Biochemist: The target is FliS, a bacterial flagellar secretion chaperone. Its sequence is: MEANYFRYGETELKTSNPTKIILLLYDGAITFLKRSIEYAEKGDIKNKNIYANKARDIIVELNNSLNLEAGGEIARGLRRLYFFMDRHLMQASWNNDLKGLKDVAKLLASLREAWEDVYRQSPQIGSPDVTASRGITI

The starting design, a 75-residue minibinder, is: MRTFKSIVARTSRRFKRKIRKIEKKFGKNSRRARRLRRRFRFFLLMAKLLAGVENFDDDDLDELEDMFEDLLDDD

Here is the predicted structure of the unmutated complex.
């Protein structure tokens, strides 16, 4: 049984498993985007921007976690996808584009659900350097 | 006029042709064939994820073509 296999409810927060840390980052970014969307729907532009930028910070951390040398073309492809997400969030936030925020949130959620398949195809895709970071609230 | 769907369709055909050539030349179970099939699966995943985005401007399409070309190229 691999250490990254999900067990319901018991050790998830205490593990230093690289996959678990990455999934926590995805979940954080998704939560921030959902909050940004809620504020945008209320017309609260300041908080919409704050939470969009918090999600972008997490996407930067995901990008920084990639092992481009060992992860090969899959890691490079994922890096390009993270750049795409960041650019679209920047544009959506600047233009007050609620649909753009929702598009990126859907994309990030779908990638989160597919992460085990990505990791299985390239187990060296990332490293968990972000575990010591105080910039990510988990 | 290029579209996201046309780029995906063309890239998929190019992957399939390259996989057939590599499998014929090196064998279906060769490391080269397995690596190329893994990249094809990842391409299909990315195309599926991106299909949810309703509008792509020209800069988006340029970036997507570059991404897909990198996956096709052997390095």
């Amino acid at each position: 049984m691999e250490a990254n296999y999900f067990r319901y409810g018991e050790t998830e927060l205490k593990t230093s498993n690289p996959t678990k840390i990455i999934l926590l980052l995805y979940d954080g970014a998704i939560t921030f985007l959902k909050r940004s969307i809620e504020y945008a729907e209320k017309g609260d532009i300041k908080n919409k921007n704050i939470y969009a930028n918090k999600a972008r910070d997490i996407i930067v951390e995901l990008n920084n976690s990639l092992n481009l040398e060992a992860g090969g073309e899959i890691a490079r492809g994922l890096r390009r996808l993270y750049f795409f997400m960041d650019r679209h969030l920047m544009q959506a936030s600047w233009n007050n584009d609620l649909k753009g925020l929702k598009d990126v949130a859907k994309l990030l959620a779908s990638l989160r659900e597919a992460w085990e398949d990505v990791y299985r195809q390239s187990p060296q895709i990332g490293s968990p350097d972000v575990t010591a970071s105080r910039g990510i609230t988990i | 006029m290029r579209t996201f769907k046309s780029i995906v369709a063309r890239t998929s055909r190019r992957f399939k042709r390259k996989i057939r050539k590599i499998e014929k030349k090196f064998g279906k179970n060769s490391r080269r064939a397995r690596r190329l099939r893994r990249r094809f699966r990842f391409f299909l995943l990315m195309a599926k994820l991106l299909a949810g985005v309703e509008n792509f401007d020209d800069d988006d399409l340029d970036e997507l073509e570059d991404m897909f070309e990198d996956l096709l190229d052997d390095d």

What is the site like?

Structural biologist: It is mostly helical, mixing hydrophobic and charged side chains. Every structure and outcome here is computed, so statements about binding are predictions rather than measurements. The starting design has no reliably modelled position on FliS.

Biochemist: Round one makes the substitutions D60Y, D66E and D70E in the binder's third helix. What happens?

Structural biologist: The variant is inferior by the score, so the start remains the working design. Neither docks convincingly, leaving no contacts to explain the difference.

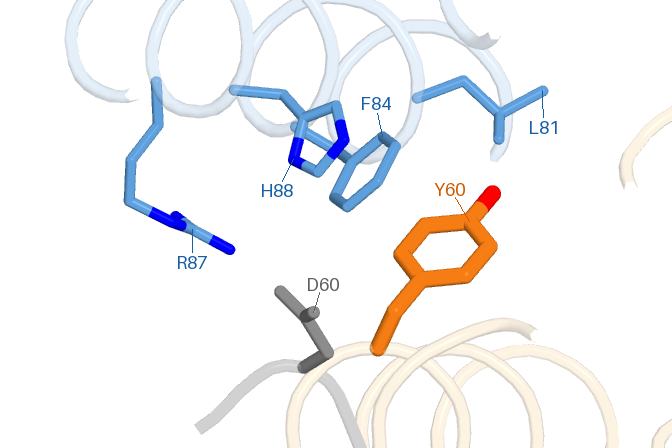
D60Y near target L81, F84, R87 and H88, with the old side chain gray, the new one orange and target residues blue. Each close-up shows one of several predicted models, with close polar atoms joined by dashes; some don't hold up in repeat predictions, and the text doesn't count them.

Biochemist: What about F42L and L50V in helix two, with E54R in the following loop?

Structural biologist: They underperform in silico and are dropped. Two hydrophobic side chains shrink and a charge reverses, but the placement stays too uncertain to assign a cause.

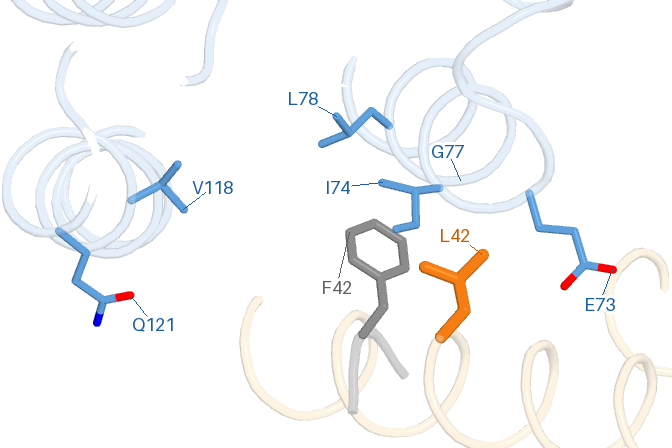
F42L near target I74, G77, L78 and V118.

Biochemist: And L71T, in helix three?

Structural biologist: A predicted loss, so leucine stays. Threonine is smaller and more polar, though without a dependable complex I cannot tie that to any contact.

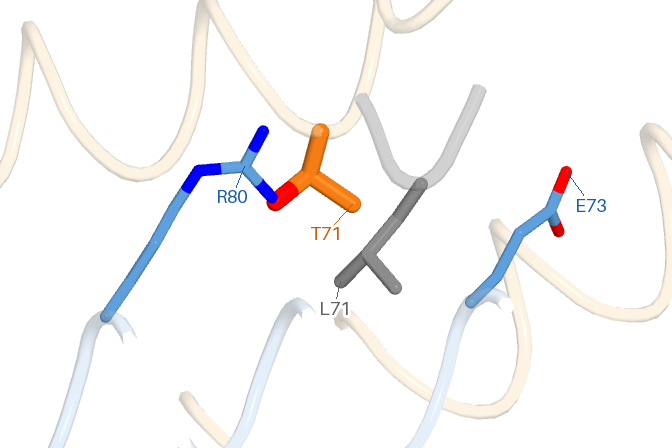
L71T near target E73 and R80.

Biochemist: How do L49M in helix two and E54H in the loop fare?

Structural biologist: The modelled interface improves greatly, and this becomes the working design. A defined arrangement emerges, with M49 against target S110 and L111. H54 rests on target K99 and D103, hydrogen-bonding to D103, including through the backbone. Flexible methionine may mould to the surface, and histidine removes a negative charge beside an aspartate, but their contributions cannot be separated.

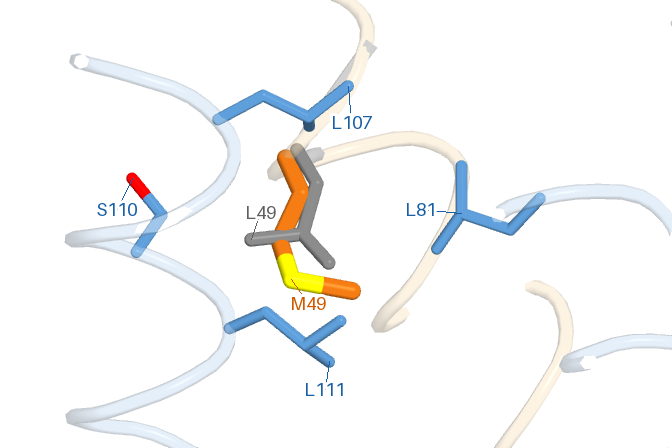
L49M with target L81, L107, S110 and L111.

Biochemist: Next come R38Y in helix two and L64F in helix three.

Structural biologist: The pair is superior by the score and is kept. R38 lies against target Q121 and hydrogen-bonds to its backbone; tyrosine touches target I74, Q121 and S122 and bonds to the V118 backbone. F64, like leucine, meets target F84, perhaps adding aromatic packing. Elsewhere, binder V53 reaches target F84 and binder L71 reaches target E73, while binder D66 and D70 leave target R80. Either substitution could be responsible.

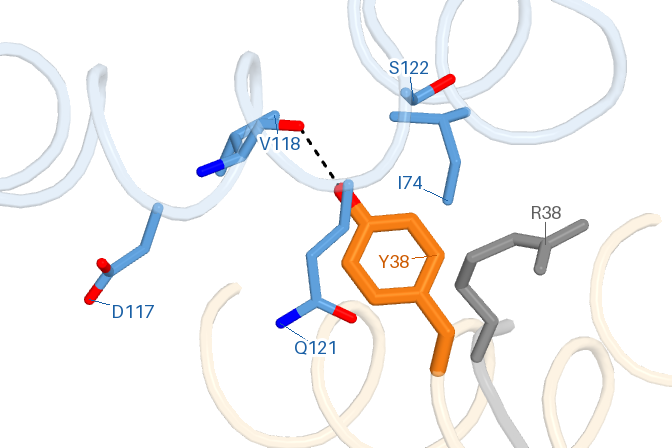
R38Y with target I74, V118, Q121 and S122.

Biochemist: What does D57T do in the loop?

Structural biologist: It is expected to enhance affinity, and it carries forward. Aspartate's salt bridge with target R87 gives way to threonine merely brushing target Q91, which hardly explains a gain. A new salt bridge between binder R39 and target E73 may compensate.

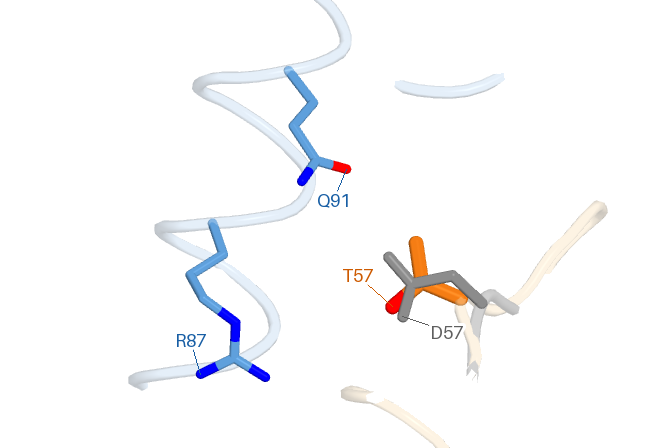
D57T with target R87 and Q91.

Biochemist: Round seven pairs N55T in the loop with D60W in helix three.

Structural biologist: That is a large predicted loss, and both are discarded. Position 55 only grazes the target either way. D60 contacts target F84 and pairs with R87; tryptophan covers F83, F84 and R87 but cannot form that salt bridge. Binder Y38 and L45 also lose contacts, so the bulky ring may be shifting the binder, although N55T could contribute.

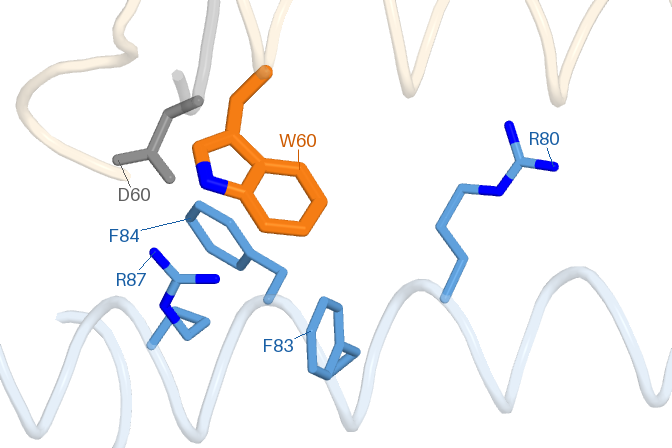
D60W with target F83, F84 and R87.

Biochemist: And L45I alone, in helix two?

Structural biologist: The modelled interface deteriorates, so the working design stands. Leucine sits against target A114, which isoleucine scarcely reaches, and binder D74 approaches the like-charged target E73. Branching nearer the backbone seems to fit less well in this setting.

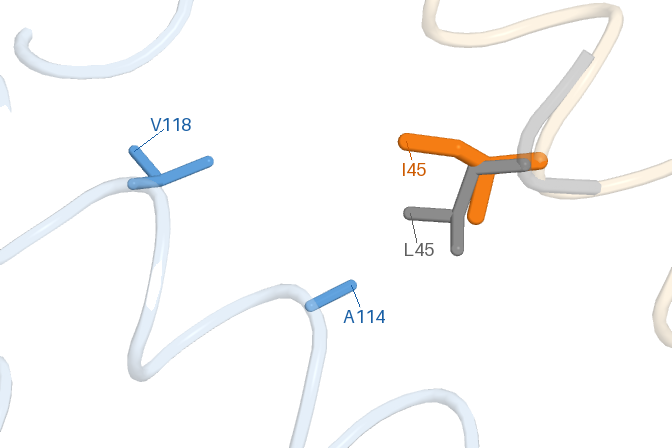
L45I with target A114 and V118.

Biochemist: How about L50A in helix two with D70N in helix three?

Structural biologist: They are far inferior by the score and are set aside. The binder no longer docks reliably. L50 nestles among target L81, F84 and L107, whereas D70 only skims target E73 and R76. Removing leucine's hydrophobic bulk is the likelier cause, though it is not isolated.

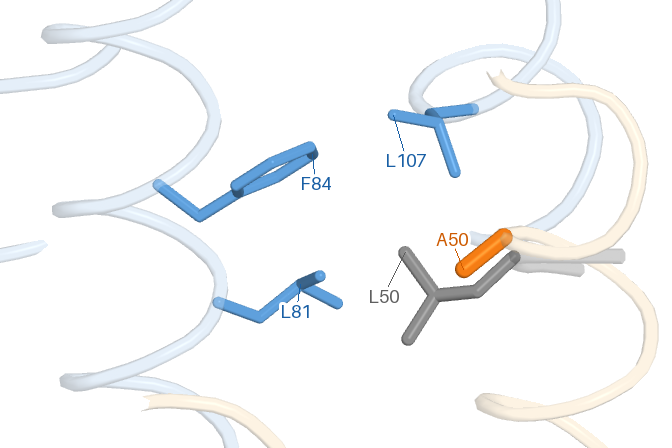
L50A with target L81, F84 and L107.

Biochemist: Round ten brings F56Y in the loop and L71F in helix three.

Structural biologist: These are expected to reduce affinity sharply, and neither stays. F56 lies against target F84, but tyrosine nearly loses touch. F71 extends leucine's contact with target E73 to I74 and G77, yet binder F42, L45 and L50 lose target G77, A114 and L107, respectively. Extra bulk at the edges may pry the centre loose.

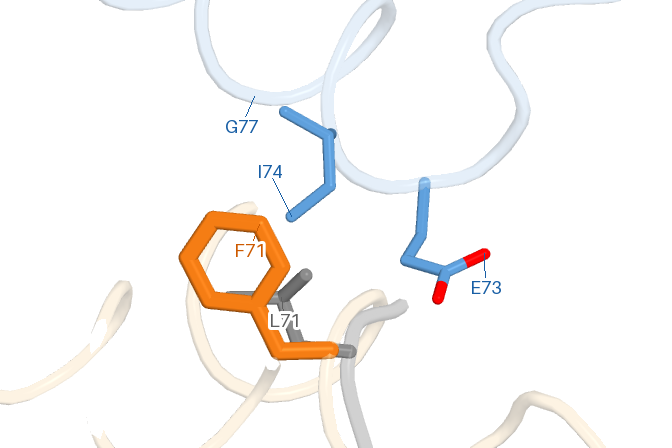
L71F with target E73, I74 and G77.

Biochemist: What follows from R39Y and M49R, both in helix two?

Structural biologist: The variant underperforms badly in silico and is rejected. With no credible placement left, R39's salt bridge to target E73 and M49's packing on target S110 and L111 are unsupported. A charge beside that leucine is plausibly costly, but the lost ion pair may matter too.

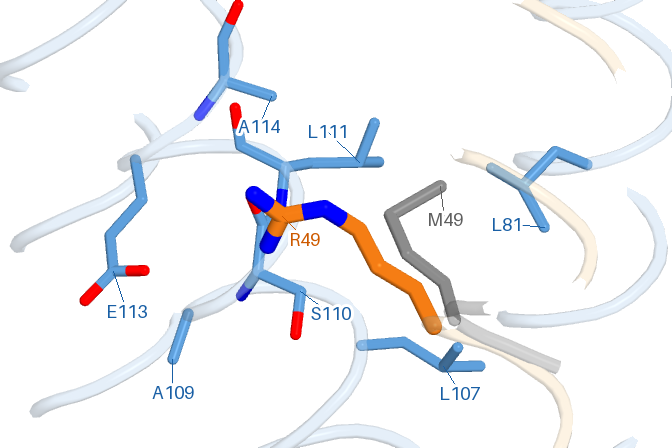
M49R, overlaid on the earlier pose, with target L107, S110, L111 and A114.

Biochemist: Now take A9K in helix one, with Y38R and L45I in helix two.

Structural biologist: A predicted gain, giving a new working design. Position 9 has no persistent target contact before or after. R38 gives up tyrosine's wider contacts and regains its hydrogen bond to the target Q121 backbone. I45 moves from leucine's partner, target A114, to D117 and V118. Binder R41 gains a salt bridge with target D117 and contact with Q121, while binder R39 trades its bridge to target E73 for packing on I74. Since L45I alone scores worse, its effect apparently depends on context, or its companions outweigh it.

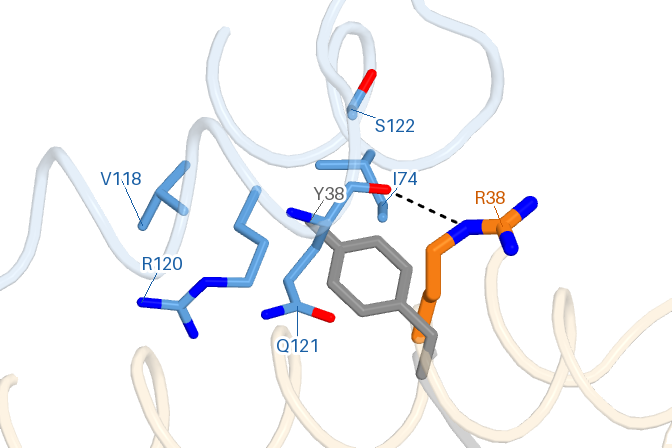
Y38R with target I74, V118, Q121 and S122.

Biochemist: What of F42W in helix two and H54N in the loop?

Structural biologist: The modelled interface deteriorates markedly, so both are dropped. F42 fits against target I74, G77, L78 and V118; tryptophan loses G77, perhaps being too large for that spot. Asparagine just grazes target K99 and D103, without histidine's hydrogen bonds. Either change could account for the loss.

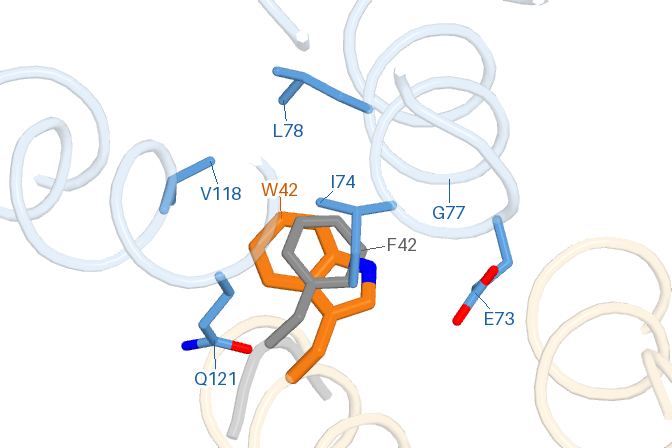
F42W with target I74, G77, L78 and V118.

Biochemist: And D60N with L71R, both in helix three?

Structural biologist: They are much inferior by the score and are not retained. The binder's placement becomes uncertain. Asparagine lacks the charge that pairs D60 with target R87, and arginine replaces a leucine lying on target E73 and I74. This round cannot apportion the cost.

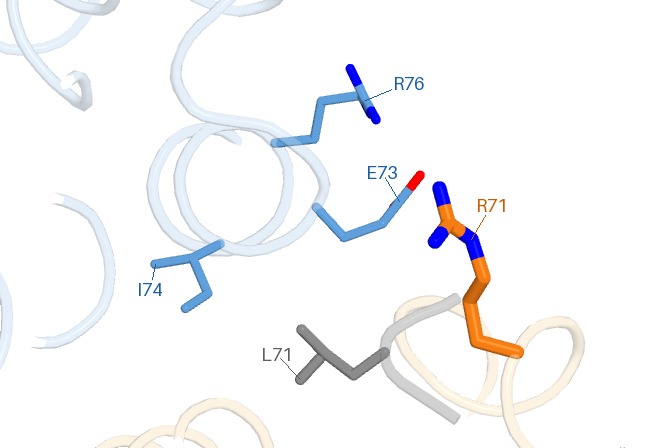
L71R, overlaid on the earlier pose, with target E73, I74 and R76.

Biochemist: Round fifteen combines I45V in helix two with N55R in the loop.

Structural biologist: The pair is expected to reduce affinity and is left behind. Valine gives up isoleucine's packing on target D117 and V118 and only brushes A114. Position 55 stays marginal, near target H88 and D103, while binder R39 and L71 slip off target I74. The shorter side chain at 45 is a plausible, unproven cause.

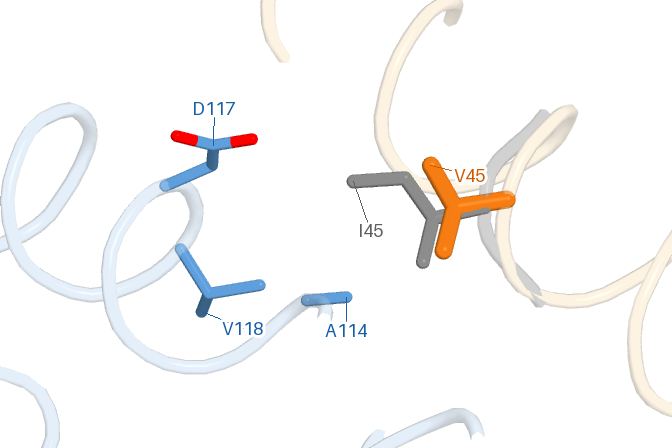
I45V with target A114, D117 and V118.

Biochemist: How does R39L do in helix two?

Structural biologist: It underperforms in silico, so arginine remains. Leucine keeps target I74 but loses E73, and binder L71 leaves I74. Binder R35 picks up a salt bridge to target E73, evidently not enough. Arginine's long, charged side chain probably suits this mixed acidic and hydrophobic patch better.

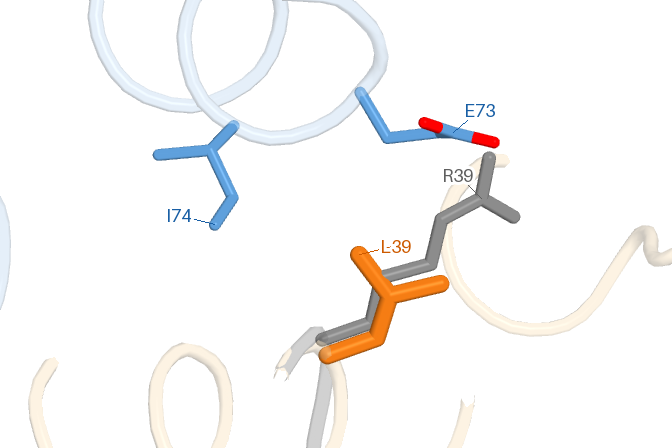
R39L with target E73 and I74.

Biochemist: And L71R by itself, in helix three?

Structural biologist: A large predicted loss, leaving the working design unchanged. Leucine's contacts with target E73 and I74 give way to no dependable docking at all. Despite the nearby glutamate, the position seems to need hydrophobic packing. This substitution could suffice to explain round fourteen, leaving D60N's effect unknown.

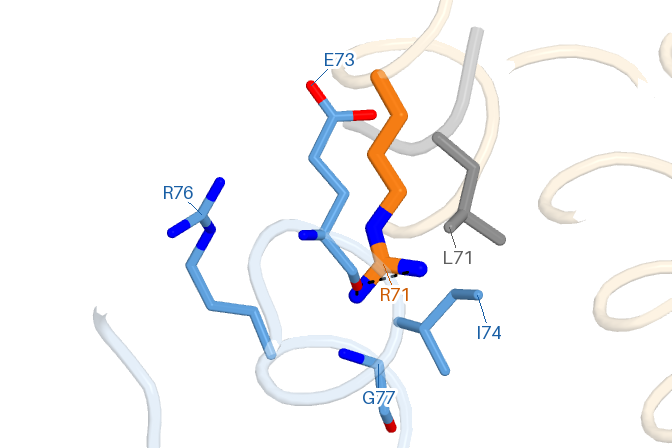
L71R with target E73, I74, R76 and G77.

Biochemist: Which design is best overall?

Structural biologist: The one from round twelve, far superior to the start by the score and with a confidently modelled interface. It carries A9K, L45I, L49M, E54H, D57T and L64F, with R38 restored: MRTFKSIVKRTSRRFKRKIRKIEKKFGKNSRRARRLRRRFRFFLIMAKMLAGVHNFTDDDLDEFEDMFEDLLDDD

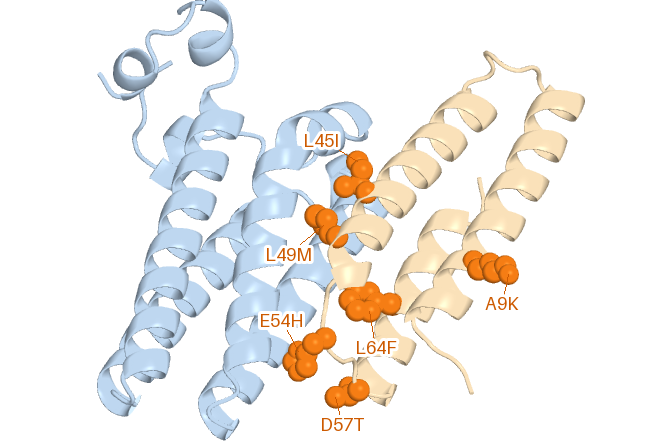
The final complex, target pale blue and binder pale orange, with side chains that differ from the start as orange spheres.

Biochemist: So what does this target want from a binder?

Structural biologist: The predictions favor a closely fitted hydrophobic centre. Binder helix two supplies F42 against target I74, G77, L78 and V118, I45 against V118, M46 and L50 against L81, and M49 against L111. Binder L50, V53, F56 and F64 surround target F84, while binder M67 covers target G77 and binder L71 meets target I74.

Around that centre, they favor complementary polar groups. Binder H54 hydrogen-bonds to target D103, and binder R38, R39 and R41 face target Q121, E73 and D117, respectively. Acidic binder D60 pairs with target R87, and binder E63 and D70 with target R80.

The clearest things to avoid are arginine at binder position 71 and leucine at 39. More tentatively, because these changes come with others, the predictions disfavor shrinking positions 45 or 50, charging 49, replacing H54 with asparagine, and putting larger rings at 42, 56, 60 or 71.